Mutations in an antibody Fv against a WYL domain-containing protein

The target is a WYL domain-containing protein from Betaproteobacteria.

Target sequence: MEMEEKICKAIHEKKLLGFYYQGHYRIVEPHIYGISVDDRQLLGYQVAGKSANDKILSWRRFKLSEIHYLKVRSRKFAGARQSGEPKAWERYIAIVE

Starting Fv, with VH and VL each numbered sequentially: VH: QVQLQQPGAELVRPGASVKLSCKASGYDDVINFINWFKQRPDQGLEWIGRIYPFIDLPHYNQKFKDKAILTVDRSSSTAYMQLSSLTSEDSAVYYCTRTNNDPRIIFGLEYWGQGTSVTVSS VL: DVVMTQTPLSLPVSLGDQASISCRSSQTLRLSFFRNSPHWYLQKPGQSPKLLIYKASNRASGVPDRFSGSGSGTDFTLKISRVEAEDLGVYFCSQRLNYQHTFGGGTKLEIK

Structure prediction before any mutation:
Amino acid sequence: MEMEEKICKAIHEKKLLGFYYQGHYRIVEPHIYGISVDDRQLLGYQVAGKSANDKILSWRRFKLSEIHYLKVRSRKFAGARQSGEPKAWERYIAIVE
Amino acid sequence: QVQLQQPGAELVRPGASVKLSCKASGYDDVINFINWFKQRPDQGLEWIGRIYPFIDLPHYNQKFKDKAILTVDRSSSTAYMQLSSLTSEDSAVYYCTRTNNDPRIIFGLEYWGQGTSVTVSS
Amino acid sequence: DVVMTQTPLSLPVSLGDQASISCRSSQTLRLSFFRNSPHWYLQKPGQSPKLLIYKASNRASGVPDRFSGSGSGTDFTLKISRVEAEDLGVYFCSQRLNYQHTFGGGTKLEIK
């Protein structure tokens, strides 16, 4: 299964993703996958792991080309977090509910 | 523009199966969910299920999990719903629909087929 | 399952009248990008449903401004400021939670 398909499946099944991004391992609640700023990106809420700025619990955008060793984890999350309306994307491929 | 083409009518016998088609027209390499609905005369709409063609992933209303099978043929841009063990309760108009990825109408069902009228009679 | 209850079931009006249709959900519907939001559809005789209003108050493309939607929480309203002959049909409210759609029972708008 290709990386895009794993991301979309995790979104629709409300499963956590684990992957490396910019040298750090991340566990993320995937929320939106699509095209933004002419690039394939994932919007997710990071719930564990590390980041370059040491902030863990936060919204993050991930460029698909920089995601490595992505795995769909068995653990689920509750679905879309309560948040403000996000910026419009050029195209939405998958959106969590 | 996106159009969903359904056959107009199907006449079937009790106990048989029927396979309803929903052909999408237009460019569609990344297909949004195809939803299916049942509407009996003078009644509301019941959601049967949906399929995500990109990864061939169906989700069913529990009421219909033993009645309906959703599939897709991506090469022909055609979604299918097979209904089994037909009874008079299955006589209805069946619609296929899909969402639009436009951020102004996300989660609304903008595109509807014309519906297929299924009649189950001896 | 979220139950959508519409009133009235039948709404006879004269051309030019204002019409008002209510929809109540069995649980709170949130008007956010990621959450369940009610939508309104019109089904004209012999036709498939057509999206009128999405996310409670936003008109779909091509829908005249005489149609308006409002409400929050569990109570939602569709109004037609001046009913025209082409508005005849059955109006449905709907919601989606966890990919499952539920529709109200419909309101039949009848032109006298």

All structures and binding effects described here are computed; none has been measured.

1. With D to E at VH position 28 and R to N at VL position 35, predicted affinity stays about level with that of the starting design, which remains the template. Neither acid at VH position 28 makes a lasting target contact. VL R35 hydrogen-bonds to the backbone of target A80, whereas asparagine only grazes target E97, so that bond appears dispensable.

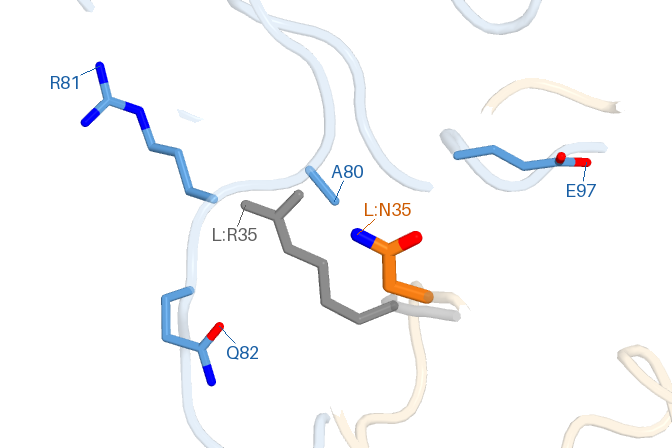
R to N at VL position 35 with target A80, R81, Q82 and E97, showing the old side chain in gray, the new in orange and the target residues in blue. Here and below, any dashes link polar atoms that lie close in one sampled model; the description keeps to bonds found in a majority of the models.

2. Y to S at VH position 52, together with I to N at VH position 55, is predicted to reduce affinity. In the template, VH Y52 rests against target H12 and hydrogen-bonds to the backbone of target I93, while VH I55 lies against target E5 and K9. The variant cannot be placed reliably, but small polar side chains would plausibly cover this helical surface less well.

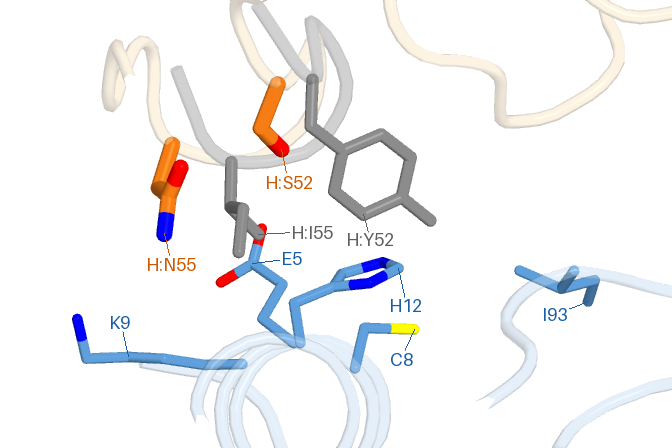
Y to S at VH position 52 and I to N at VH position 55, overlaid on the template's pose, with target E5, C8, K9, H12 and I93.

3. In models of the complex, the variant with Y to F at VH position 52 and N to W at VL position 98 binds less favorably than the template. Phenylalanine keeps the ring but lacks a hydroxyl for the backbone of target I93. Bulky tryptophan replaces a residue that hydrogen-bonds to target K14 and, through its backbone, to target E97. The new geometry is uncertain, and either mutation could be responsible.

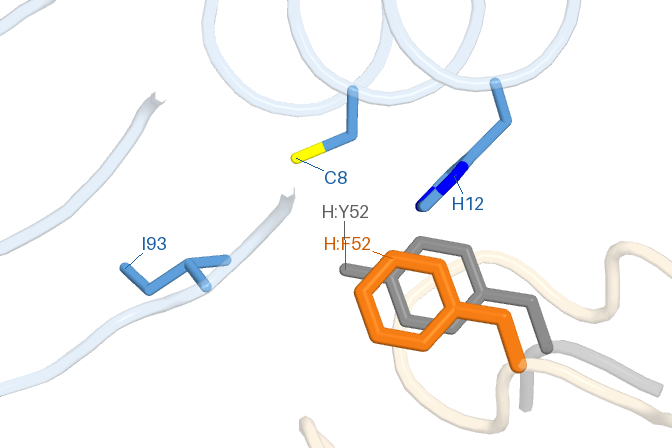
Y to F at VH position 52, with target C8, H12 and I93.

4. With F to I at VL position 34 and Y to N at VL position 99 in place, the target is predicted to be engaged less well than by the template. VL F34 sits on a nonpolar patch formed by target I32, A80, P86 and I95, and VL Y99 hydrogen-bonds to target H12 and E97. Isoleucine may fill the patch less completely, though no dependable structure confirms this.

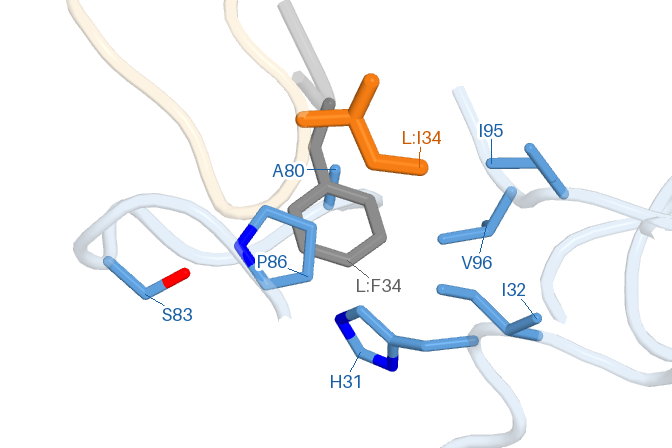
F to I at VL position 34, with target I32, A80, P86, I95 and their neighbors.

5. Modelling Y to H at VH position 52 with N to V at VH position 101 suggests poorer binding. VH N101 only brushes target R91 and Y92, so the more evident contacts at stake belong to VH Y52. The shorter histidine may fail to span target H12 and I93, but the pose is unresolved and valine may also contribute.

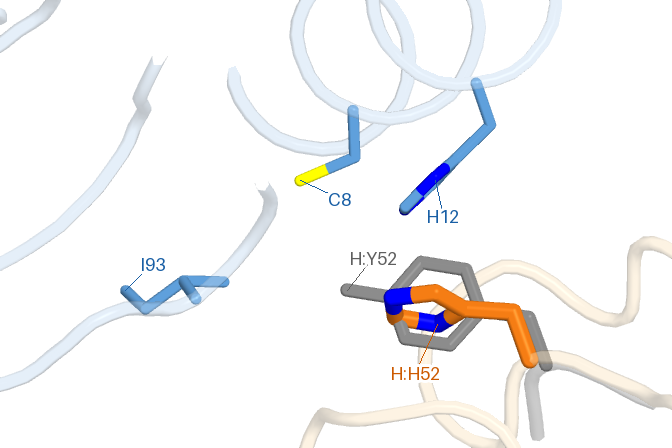
Y to H at VH position 52, with target C8, H12 and I93.

6. The variant with N to W at VH position 32 and I to E at VH position 55 is a weaker predicted binder than the template. Its placement is uncertain. Tryptophan adds bulk where VH N32 skims target Y92, and glutamate replaces a nonpolar contact with a charge that target E5 could repel, despite the nearby target K9.

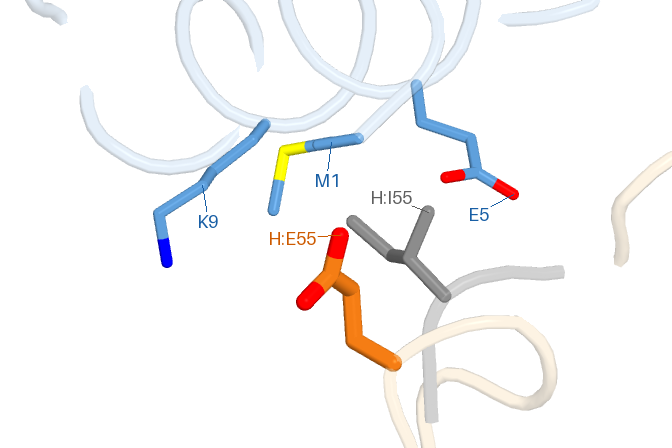
I to E at VH position 55, with target M1, E5 and K9.

7. Following F to E at VH position 54 and Y to I at VL position 99, predicted affinity falls sharply. VH F54 lies against target E4, E5 and C8, so glutamate would exchange a broad ring for a negative charge beside two acids. Isoleucine also removes the hydroxyl of VL Y99. Repulsion is a reasonable inference, although the variant yields no trustworthy pose.

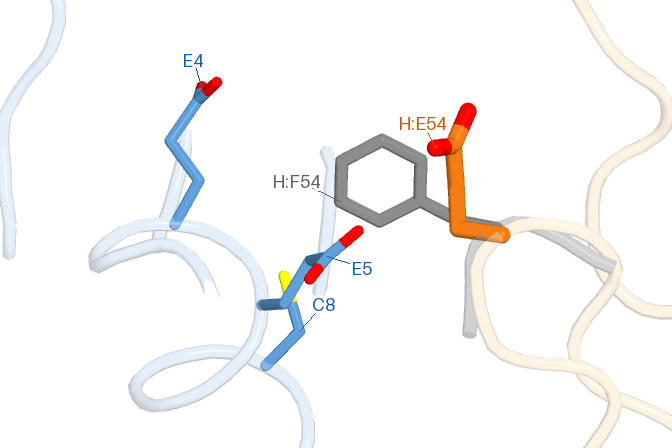
F to E at VH position 54, overlaid on the template's pose, with target E4, E5 and C8.

8. I to Y at VH position 31, together with N to K at VL position 98, is predicted to enhance affinity greatly. VH I31 has no stable partner, whereas tyrosine hydrogen-bonds to target E4 and lies against target R91 and I93. VL K98 keeps the backbone hydrogen bond to target E97 but gives up the bond to target K14, and VL F34 loses contact with target I32. The tyrosine's added reach is a plausible explanation, though neither mutation is tested alone. Both are carried forward in the new template.

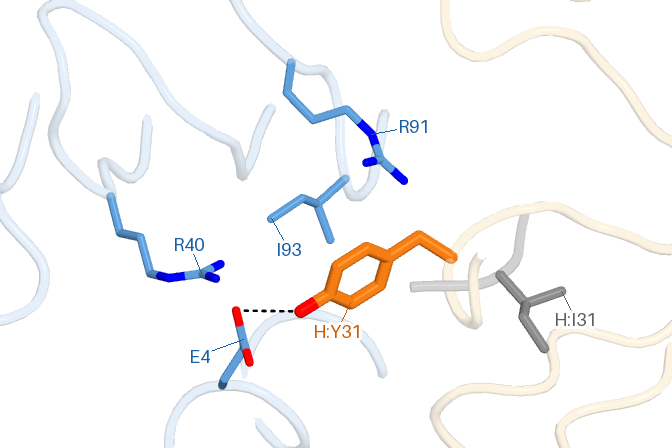
I to Y at VH position 31, with target E4, R40, R91 and I93.

9. In the modelled complex, the variant with D to N at VH position 29 and Y to D at VH position 31 binds far less favorably. In the current template, VH D29 forms a salt bridge with target R91, which neutral asparagine cannot reproduce. Aspartate at VH position 31 removes the ring and may repel target E4. No reliable pose emerges, but both mutations probably loosen the hold around target R91.

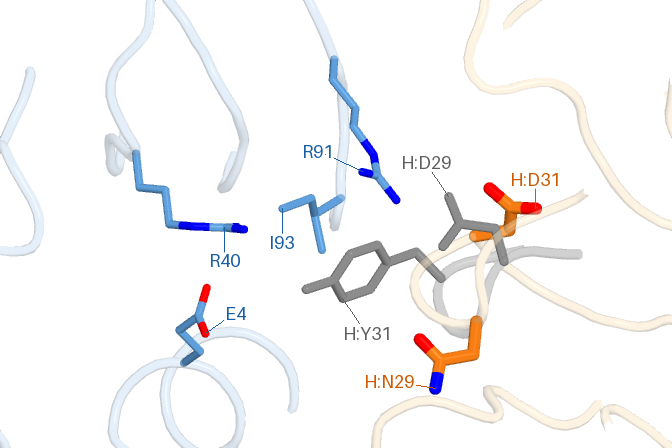
D to N at VH position 29 and Y to D at VH position 31, with target E4, R40, R91 and I93.

10. With L to F at VL position 31 and K to R at VL position 98, the target is predicted to be engaged about as well as by the template. Phenylalanine reaches target I95 and E97, where leucine has no steady contact, and arginine preserves the backbone bond to target E97. Meanwhile VH Y31 loses its hydrogen bond to target E4. These changes may offset one another or simply matter little, and neither mutation is kept.

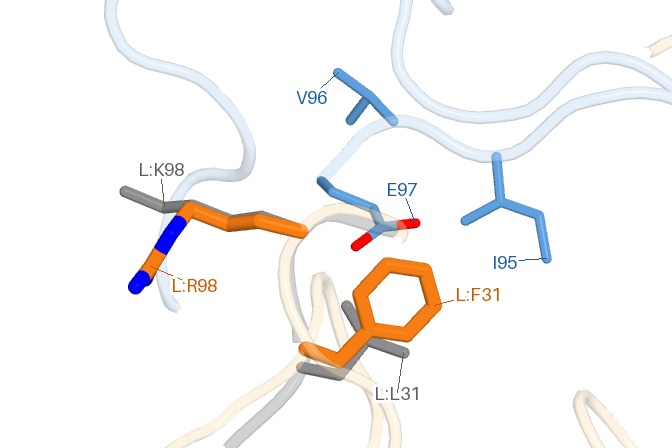
L to F at VL position 31 and K to R at VL position 98, with target I95, V96 and E97.

11. Calculations on Y to Q at VH position 31 with Y to L at VH position 52 suggest poorer binding. Glutamine still meets target I93 and hydrogen-bonds to target R91, but lacks the tyrosine's packing against that arginine and its bond to target E4. Leucine scarcely reaches target H12 and loses the bond to the backbone of target I93. Each replacement seems to supply only part of what tyrosine offers.

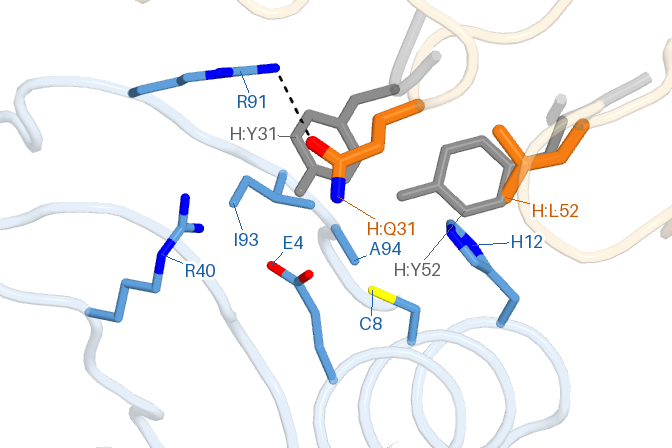
Y to Q at VH position 31 and Y to L at VH position 52, with target E4, H12, R91, I93 and their neighbors.

12. The variant with D to Y at VH position 29 and Y to E at VL position 99 is expected to be a weaker binder than the template. VH position 29 loses its salt bridge to target R91, although VH D28 takes it over. VL E99 pairs with target K14 but also presses against the like-charged target E97, to which VL positions 98 and 99 both lose their backbone bonds. The new salt bridge may not repay these costs.

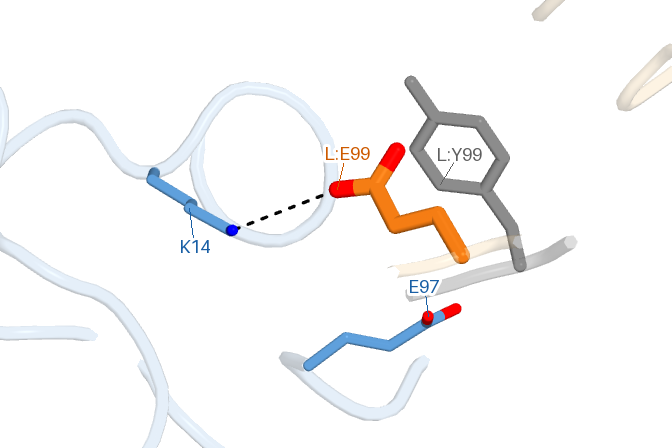
Y to E at VL position 99, with target K14 and E97.

13. After Y to P at VH position 31 and Y to R at VL position 99, computed affinity drops steeply. Proline retains only the contact with target I93, while VH V30 comes to rest on target R91 and I93. VL R99 hydrogen-bonds to the backbone of target H12, but the backbone bonds from VL positions 98 and 99 to target E97 disappear. The new contacts apparently cannot compensate for disturbing both sites.

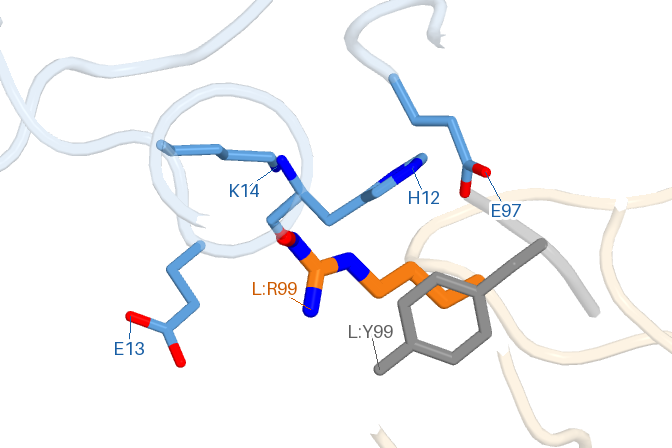
Y to R at VL position 99, with target H12, E13, K14 and E97.

14. D to T at VH position 29, together with Y to R at VH position 52, is predicted to reduce affinity greatly. Threonine leaves target R91, and VH D28 again supplies the salt bridge. Arginine hydrogen-bonds to target H12 and the backbone of target I93, but lacks the ring's packing against the histidine. Hydrogen bonding alone may be insufficient here, though the contacts do not fully explain so large a loss.

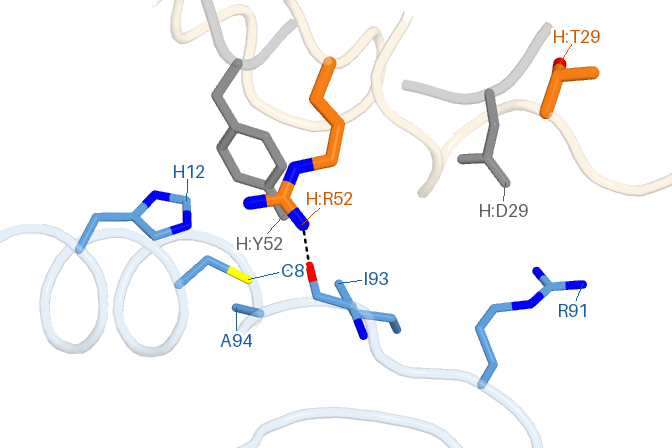
D to T at VH position 29 and Y to R at VH position 52, with target C8, H12, R91, I93 and A94.

15. In models of the complex, the variant with R to N at VL position 35 and Y to P at VL position 99 binds more favorably than the template, and both mutations are kept. Their own contacts do not explain the gain: VL N35 gives up a glancing contact with target E85, and VL P99 merely brushes target E97, without the former backbone bond. Elsewhere, VL F33 leaves target S83 and settles against target E85, Y92 and I95, while VL F34 loses target Y92 and VH Y31 its bond to target E4. The benefit may lie in this repacking, perhaps aided by proline's restricted backbone. The same asparagine appears in the neutral pair of trial 1, but on another template, so proline's share remains uncertain.

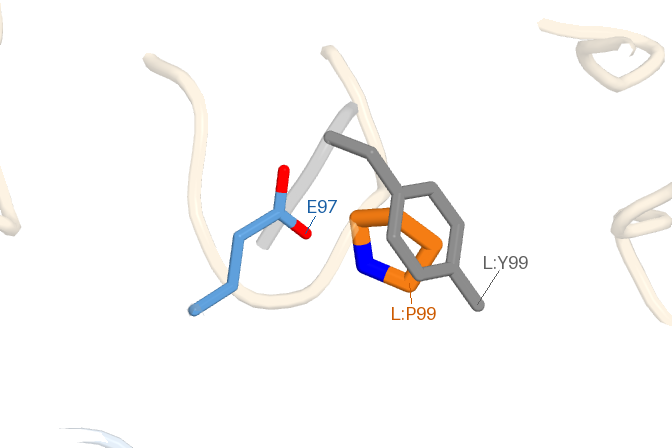
Y to P at VL position 99, with target E97.

The best design overall comes from trial 15 and carries I to Y at VH position 31, R to N at VL position 35, N to K at VL position 98 and Y to P at VL position 99. It is predicted to bind far better than the starting design, and its interface is modelled with moderate confidence.

Final sequence: VH: QVQLQQPGAELVRPGASVKLSCKASGYDDVYNFINWFKQRPDQGLEWIGRIYPFIDLPHYNQKFKDKAILTVDRSSSTAYMQLSSLTSEDSAVYYCTRTNNDPRIIFGLEYWGQGTSVTVSS VL: DVVMTQTPLSLPVSLGDQASISCRSSQTLRLSFFNNSPHWYLQKPGQSPKLLIYKASNRASGVPDRFSGSGSGTDFTLKISRVEAEDLGVYFCSQRLKPQHTFGGGTKLEIK

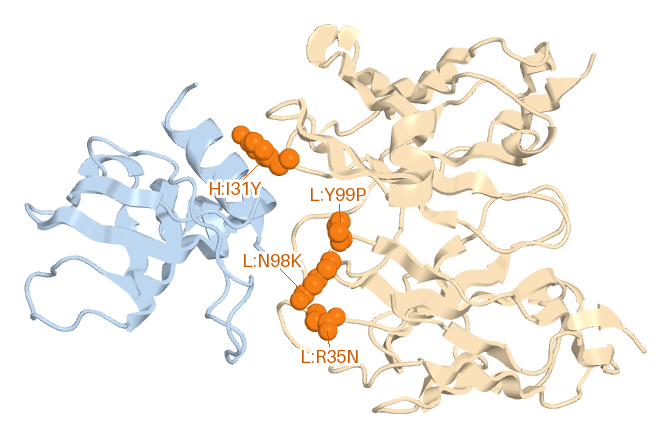
The whole final complex, with the target in pale blue, the binder in pale orange and the side chains that differ from the start as orange spheres.

Against this target, the predictions favor aromatic contacts supported by well-placed polar groups. Tyrosine is preferred at VH position 31, against target I93, and at VH position 52, where it joins packing on target H12 to a bond with the backbone of target I93. Nonpolar VH F54 and I55 cover the target helix around E5, C8 and K9, while VL F33 and F34 cover the patch around target I32 and I95. In the final model, VH D29 provides an acid for target R91, and VH R50 and VL R96 provide positive charges for target E97. VL position 98 accepts lysine or arginine, and VL position 99 accepts proline alongside VL N35.

Because every trial pairs two mutations, preferences at single positions remain inferences. With that limit, the predictions favor keeping the tyrosines at VH positions 31 and 52, avoiding acids at VH positions 31, 54 and 55 and VL position 99, which all face target glutamates, and preserving the ring contacts of VH rather than trading them for hydrogen bonds alone.